The binder covered a mixed surface on a bacterial polymerase nucleotidyl transferase domain-containing protein, where helices, strands and loops presented aromatic and aliphatic side chains among charged ones. All structures and effects on binding described here were predicted by computation, and none was measured experimentally.

Target sequence: MRPPAIQIPVEQIAAFCRRWRIRELSLFGSVLRPDFGPDSDIDVLVSYEPGVVWDFDDYAAMRDELSRTFGRHVDIVPDRAIRNPFLRESIYSTRRIVHAA

Starting binder, a 65-residue minibinder: MKRKRSKRTEEEEKLFEKIVERLDEKYGGNFSDDDVVEVLKEFLGDELDYFFAMFLDLLLSRLRR

Folding the sequences together gives this model.
């Protein structure tokens, strides 16, 4: 895979993951593809530490923080809630891990 | 201090609260994981939507603990 279309602020992402108790954070979807454009959202797959429970306000804060970090809208997808095995496989086979605890 | 939210996020929260209301209306607070999935399908459709996974995680975390 060639370098991604965006700069990835690895140290900021590591700090984010420690604050939000995320064991693994990956990029996937269009950000890793040639069709990524100025209006494209960044899709992020997160694996939380066991037992982590966040409410809607927490999700909104996480998305807002990551959106500021990347300079564009970010959608957060929690891996523990993906029920469709084909969707899971599609994401896992193409993702780029940015942080792993 | 209250954090400002985008219009997109505010609309998502309204939808989330409608889903919570629907679950309570339909099941009176006594529902399984599959019941949550069925109500989510009423509002969001296909489980292939990434947004589906986000709402499912929030609902199971918030309502069932």
């Amino acid at each position: 895979m060639r370098p991604p279309a965006i700069q990835i602020p690895v140290e900021q992402i590591a700090a984010f993951c420690r604050r939000w108790r995320i064991r693994e954070l990956s990029l996937f979807g269009s950000v890793l593809r040639p069709d990524f454009g100025p209006d494209s959202d960044i899709d992020v797959l997160v694996s939380y530490e066991p037992g982590v429970v966040w409410d809607f306000d927490d999700y909104a804060a996480m998305r807002d923080e990551l959106s500021r970090t990347f300079g564009r809208h970010v959608d957060i997808v929690p891996d523990r809630a993906i029920r469709n095995p084909f969707l899971r496989e599609s994401i896992y086979s193409t993702r780029r891990i940015v942080h792993a605890a | 201090m209250k954090r400002k939210r985008s219009k997109r996020t505010e609309e998502e929260e309204k939808l989330f609260e409608k889903i919570v209301e629907r679950l309570d209306e339909k099941y009176g607070g006594n529902f399984s994981d599959d019941d949550v999935v069925e109500v989510l399908k009423e509002f969001l459709g296909d489980e292939l939507d990434y947004f589906f996974a986000m709402f499912l995680d929030l609902l199971l975390s918030r309502l069932r603990r």

The binder's third helix lay across target Phe56, Tyr59, Val77 and Ala81. Its first helix met target Phe56 and Arg63, and its second met target Arg83. Each trial made replacements in the baseline, the best binder up to that point.

Trial 1 combined R5E, L58A and S61A and was predicted to impair binding severely. The complex could not be modelled reliably, leaving only the old contacts as evidence. Binder Arg5 had formed a salt bridge with target Asp57, which glutamate would tend to repel. Alanine probably could not fill the space that binder Leu58 had occupied against target Asp55, Phe56 and Tyr59.

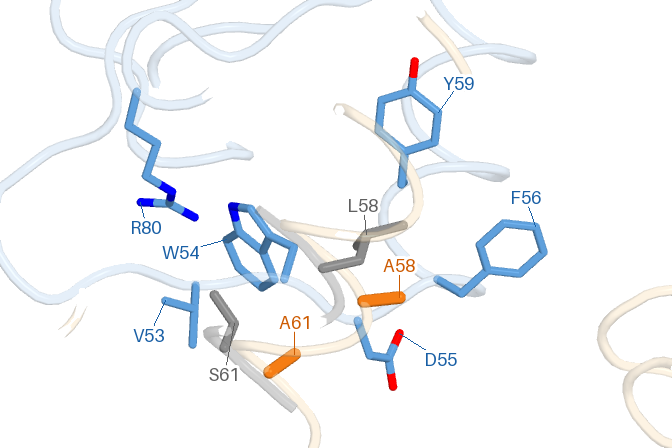
L58A and S61A near target Val53, Phe56 and Tyr59, with old side chains gray, new ones orange and target residues blue. Dashes in these pictures mark polar contacts in a single prediction; a bond that most other predictions lack is treated as absent in the text.

With E12D, L58W and S61M in trial 2, the modelled interface deteriorated sharply, and the binder's placement was uncertain. Tryptophan may have crowded the site of binder Leu58, while methionine added bulk where binder Ser61 had met target Val53. E12D kept the charge that had paired with target Arg63 but shortened its reach.

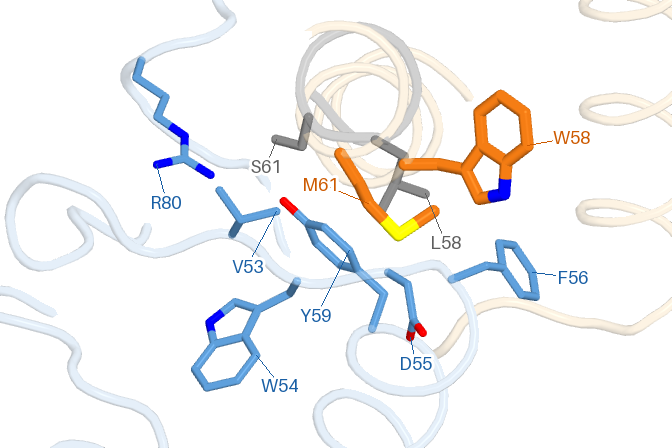
L58W and S61M, overlaid on the baseline pose, near target Val53, Phe56 and Tyr59.

Trial 3 introduced R3F, R5Y and A53I, a set expected to hurt greatly. No dependable arrangement emerged. The aromatic replacements removed positive charge near target Asp57, and a β-branched isoleucine may have fitted poorly where binder Ala53 had rested against target Ala81 and Ile82.

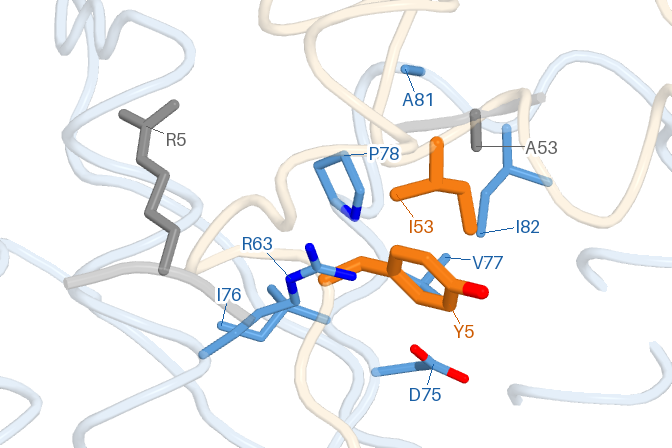
A53I and R5Y, overlaid on the baseline pose, with target Arg63, Val77, Ala81 and Ile82.

L56Y, D57E and R65M, in trial 4, were predicted to impair binding heavily and gave no trustworthy structure. Binder Asp57 had hydrogen-bonded to target Tyr59 and formed a salt bridge with target Arg80, a geometry that the longer glutamate might have disturbed. The loss could also have come from altered contacts with target Arg83 and Val53, previously met by binder Leu56 and Arg65.

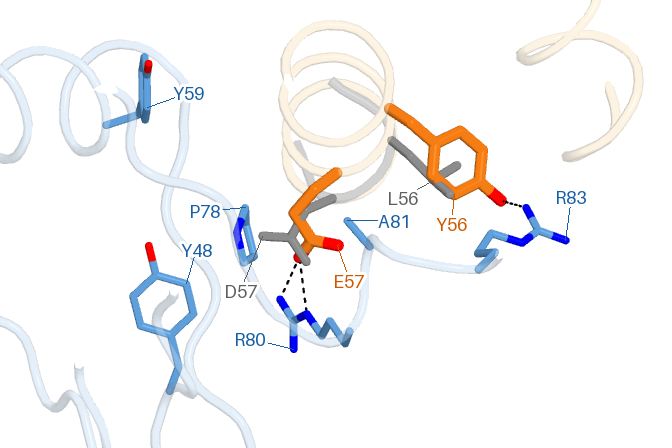
D57E and L56Y beside target Tyr59, Arg80 and Arg83.

Trial 5 joined E12L, E13D and D57E, and the modelled interface deteriorated badly, with the binding mode unresolved. Leucine could not preserve the salt bridge from binder Glu12 to target Arg63, and E13D retained a negative charge near target Asp57. The recurrence of D57E cast suspicion on it without isolating its effect. The starting design remained the baseline.

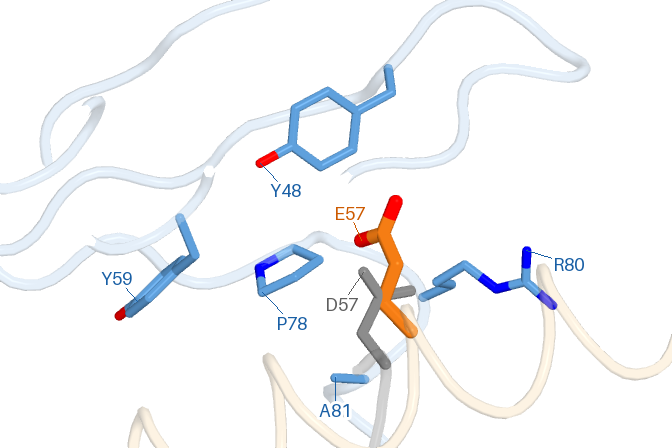
D57E among target Tyr59, Pro78 and Arg80.

In trial 6, R5Y, Y50P and L58I were predicted to improve binding, and all were carried forward. Binder Tyr50 had touched target Phe28, Asp43, Val77 and Leu87, whereas the compact proline sat against Asp75 and Val77. Binder Ile58 kept leucine's partners, and Tyr5 made no lasting contact. Binder Leu48 gained target Leu87 and binder Phe55 gained target Phe56, although binder Arg8 lost target His73 and Asp75. A smaller residue near the start of the third helix may have let it settle differently.

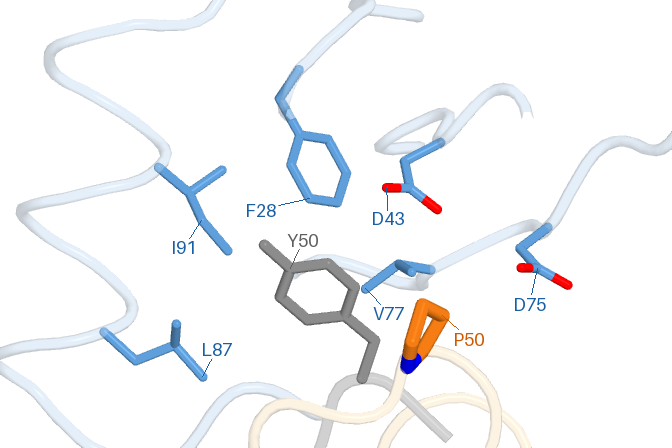
Y50P near target Phe28, Asp75, Val77 and Leu87.

Trial 7 made E12H, D34S and I58M, which were expected to hurt substantially. Binder His12 still touched target Phe56 but lost the salt bridge to target Arg63, and binder Ser34 gave up the one to target Arg83. Binder Met58 no longer contacted target Tyr59. Both charge pairing and nonpolar packing plausibly suffered.

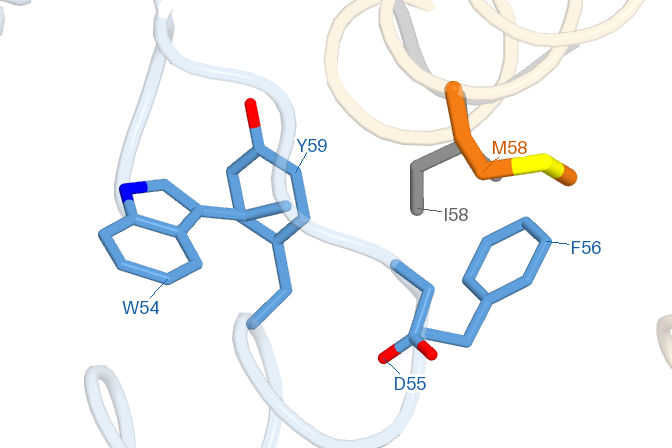
I58M beside target Asp55, Phe56 and Tyr59.

The modelled interface deteriorated greatly with E12G, E47Y and D57Q in trial 8, and no credible complex was obtained. The replacements at binder positions 12 and 57 removed the acids paired with target Arg63 and Arg80, and glycine may also have destabilized the first helix. Binder Glu47 had only grazed target Asn84 and Leu87.

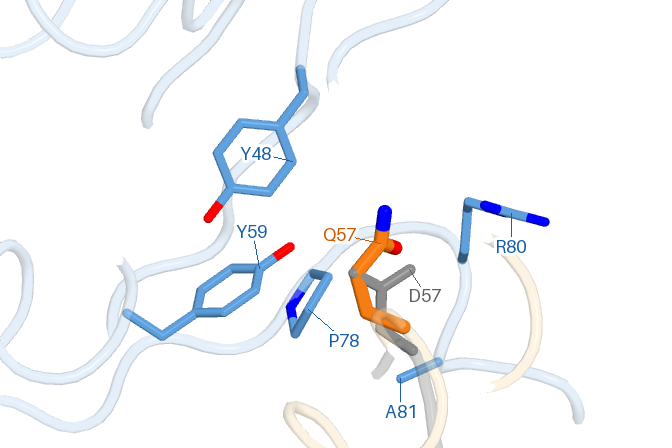
D57Q near target Tyr59, Pro78 and Arg80.

Trial 9 tested R3Y, E47P and P50I and was predicted to impair binding strongly. Binder Ile50 reached target Phe28, Val77 and Leu87, but left Asp75, and binder Leu48 lost target Leu87. Neither Tyr3 nor Pro47 of the binder engaged the target consistently. Moving the proline from the helix into the preceding loop may have strained the backbone, despite the added hydrophobic contact.

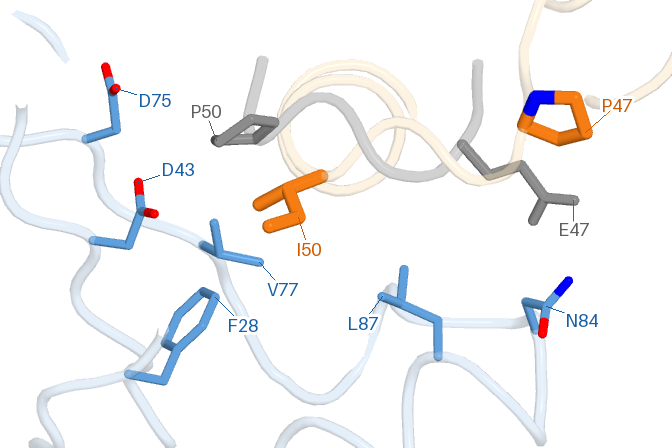
P50I and E47P near target Phe28, Val77, Asn84 and Leu87.

L48D alone, in trial 10, was expected to help and entered the baseline. Binder Leu48 had rested against target Leu87, which the aspartate only brushed, so the contacts did not explain the gain. Aspartate often stabilizes the start of a nearby helix, and it may have done so here.

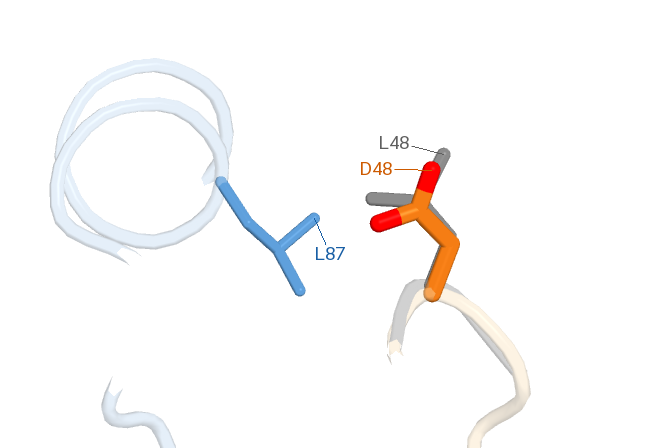
L48D beside target Leu87.

With T9D, E13Y and A53L in trial 11, the modelled interface improved, and the set was retained. Binder Asp9 formed a salt bridge with target Arg63, replacing threonine's contacts with target Phe56 and Asp57. Binder Tyr13 stayed against target Phe56 without glutamate's like charge near target Asp55. Binder Leu53 extended alanine's contact with target Ala81 to Val77 and Ile82. Elsewhere, binder Tyr5 reached target Phe56 as binder Arg62 left it, and binder Arg8 regained target His73. Better charge matching and fuller packing could both have contributed.

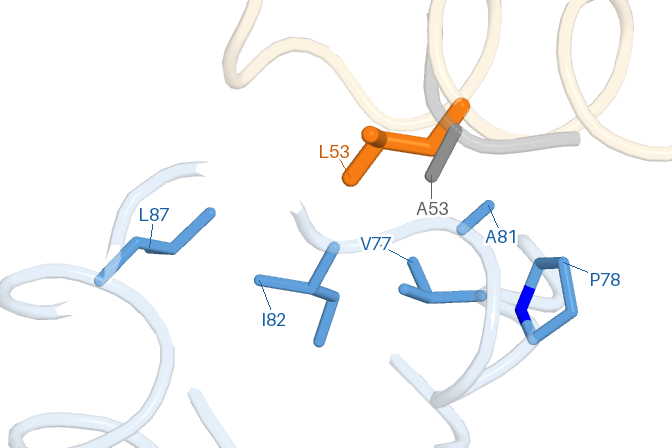
A53L among target Val77, Ala81 and Ile82.

Trial 12 comprised D9L, F16S and L53F and was expected to hurt markedly. Binder Leu9 traded the salt bridge with target Arg63 for nonpolar contact with target Phe56 and Ala60. Binder position 16 lost target Phe56, as did binder Tyr5. Binder Phe53 kept leucine's partners and added target Leu87, which apparently did not offset these losses.

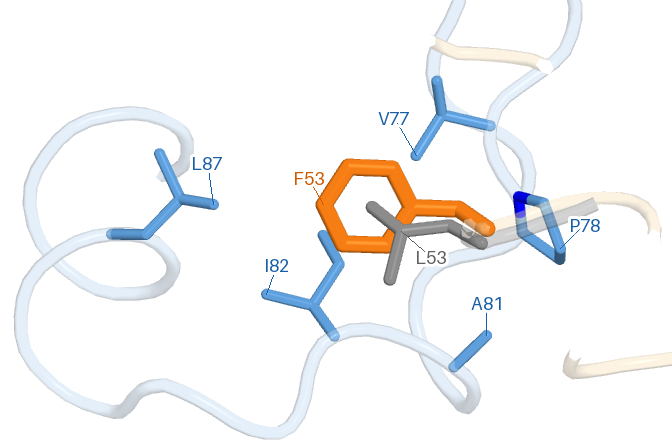
L53F with target Val77, Ala81, Ile82 and Leu87.

L56W, I58N and S61L, in trial 13, were predicted to impair binding by a wide margin. Binder Asn58 hydrogen-bonded to the backbone of target Trp54 but abandoned target Phe56 and Tyr59. Binder Trp56 added target Ala81, and binder Leu61 remained against target Val53. Binder Tyr5 and Phe16 also lost target Phe56, and binder Arg8 lost its salt bridge to target Asp75. Uncovering the aromatic patch was a plausible cause.

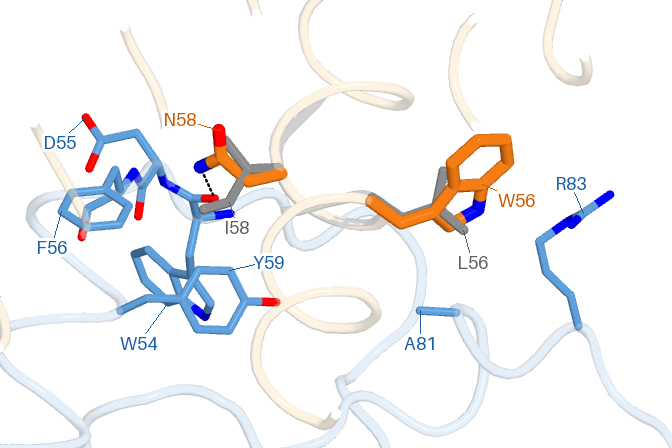
I58N and L56W with target Trp54, Phe56, Tyr59 and Arg83.

D33E by itself, in trial 14, left the modelled interface about as good as before and was not adopted. The longer acid formed a salt bridge with target Arg83 that aspartate had not made. Exposed ion pairs compete with water, which might explain the lack of benefit.

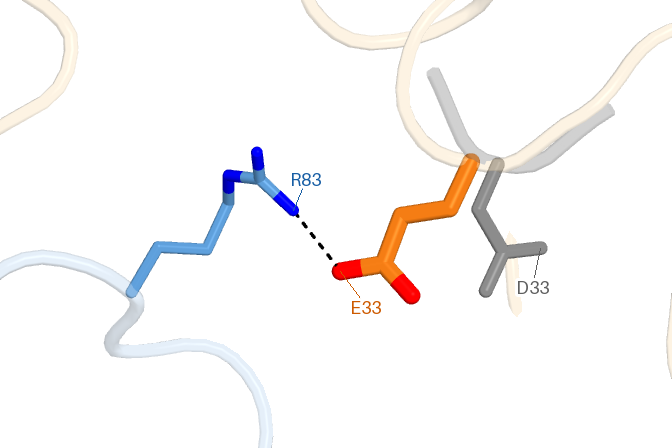
D33E beside target Arg83.

Trial 15 combined E12D, D33E and S61G, which were expected to help and became part of the baseline. Binder Asp12 preserved contact with target Phe56 and the salt bridge to target Arg63, while binder Glu33 again paired with target Arg83. Binder Gly61 retained only marginal contact with target Val53. Binder Arg8 and Asp9 gained contact with target Arg63 and Ala60, respectively. Since D33E alone had been neutral, the smaller residues may have allowed a closer fit. The result also suggested that E12D had not been the main problem in trial 2.

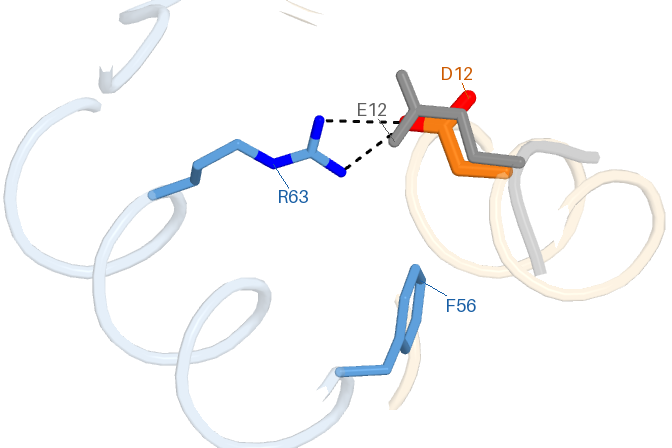
E12D next to target Phe56 and Arg63.

F51V and R65Q, in trial 16, were predicted to improve binding and were kept. Binder Val51, like the phenylalanine, only skimmed target Arg63, and binder Gln65 made a faint new contact with target Val53. These small differences did not account for the gain.

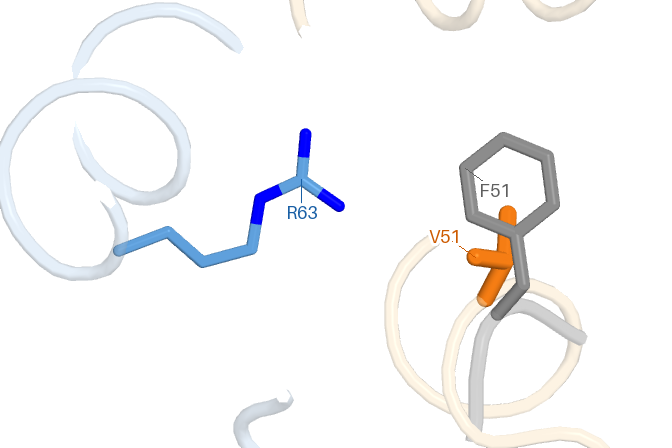
F51V near target Arg63.

Y13F in trial 17 was expected neither to help nor to hurt, and the baseline kept tyrosine. Either ring lay against target Phe56, suggesting that the hydroxyl contributed little.

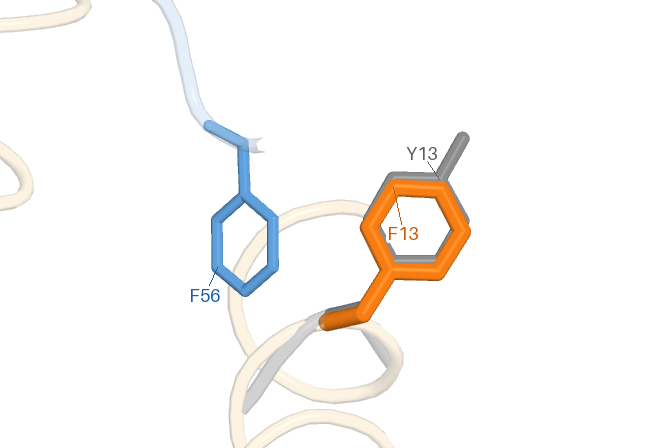
Y13F beside target Phe56.

Trial 18 paired R3E with D9N, left predicted binding essentially unchanged, and was not carried forward. Binder position 3 lost target Asp57, while binder Lys4 formed a salt bridge with it. Binder Asn9 exchanged the ion pair with target Arg63 and a like-charge approach to Asp64 for hydrogen bonds to both and to the Ala60 backbone. Binder Ser6 also hydrogen-bonded to target Asp64. The gains and losses may have balanced.

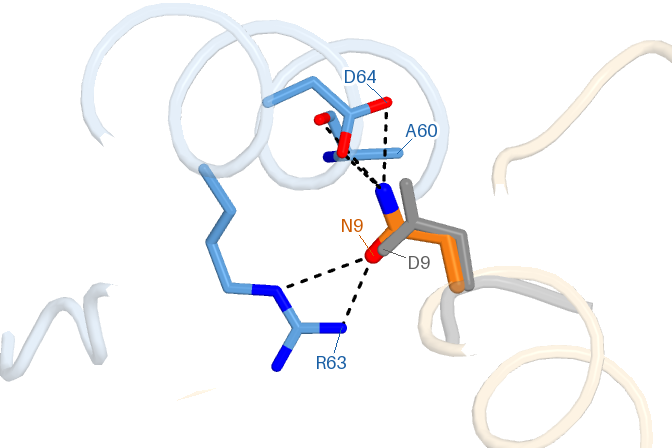
D9N among target Ala60, Arg63 and Asp64.

The best design overall came from trial 16. Its interface was modelled with confidence, and it was predicted to bind far better than the starting design.

Final sequence: MKRKYSKRDEEDYKLFEKIVERLDEKYGGNFSEDDVVEVLKEFLGDEDDPVFLMFLDILLGRLRQ

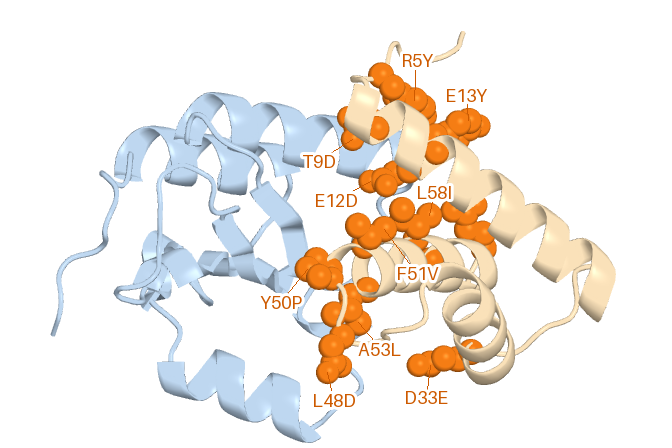
The whole final complex, with the target pale blue, the binder pale orange and side chains that differ from the start as orange spheres.

The predictions favored nonpolar cover for target Phe56, supplied by binder Tyr5, Tyr13, Phe16, Phe55 and Ile58, with phenylalanine serving equally well at position 13. Binder position 58 suited isoleucine or leucine, both of which also reached target Tyr59. Around target Val77, Ala81 and Ile82, the preferred binder residues were a compact Pro50 and an aliphatic Leu53. Aspartate was favored over leucine at binder loop position 48.

The favored designs also met the target's arginines with acids: binder Asp12 and Asp9 at Arg63, Asp57 at Arg80, and Asp34 and Glu33 at Arg83. Asparagine appeared acceptable at position 9, and Glu33 offered no benefit alone. The predictions argued against removing the acids at binder positions 12, 34 and 57, lengthening binder Asp57, enlarging position 61, or placing alanine, tryptophan, methionine or asparagine at position 58. These cautions remained tentative, because each came from replacements made together.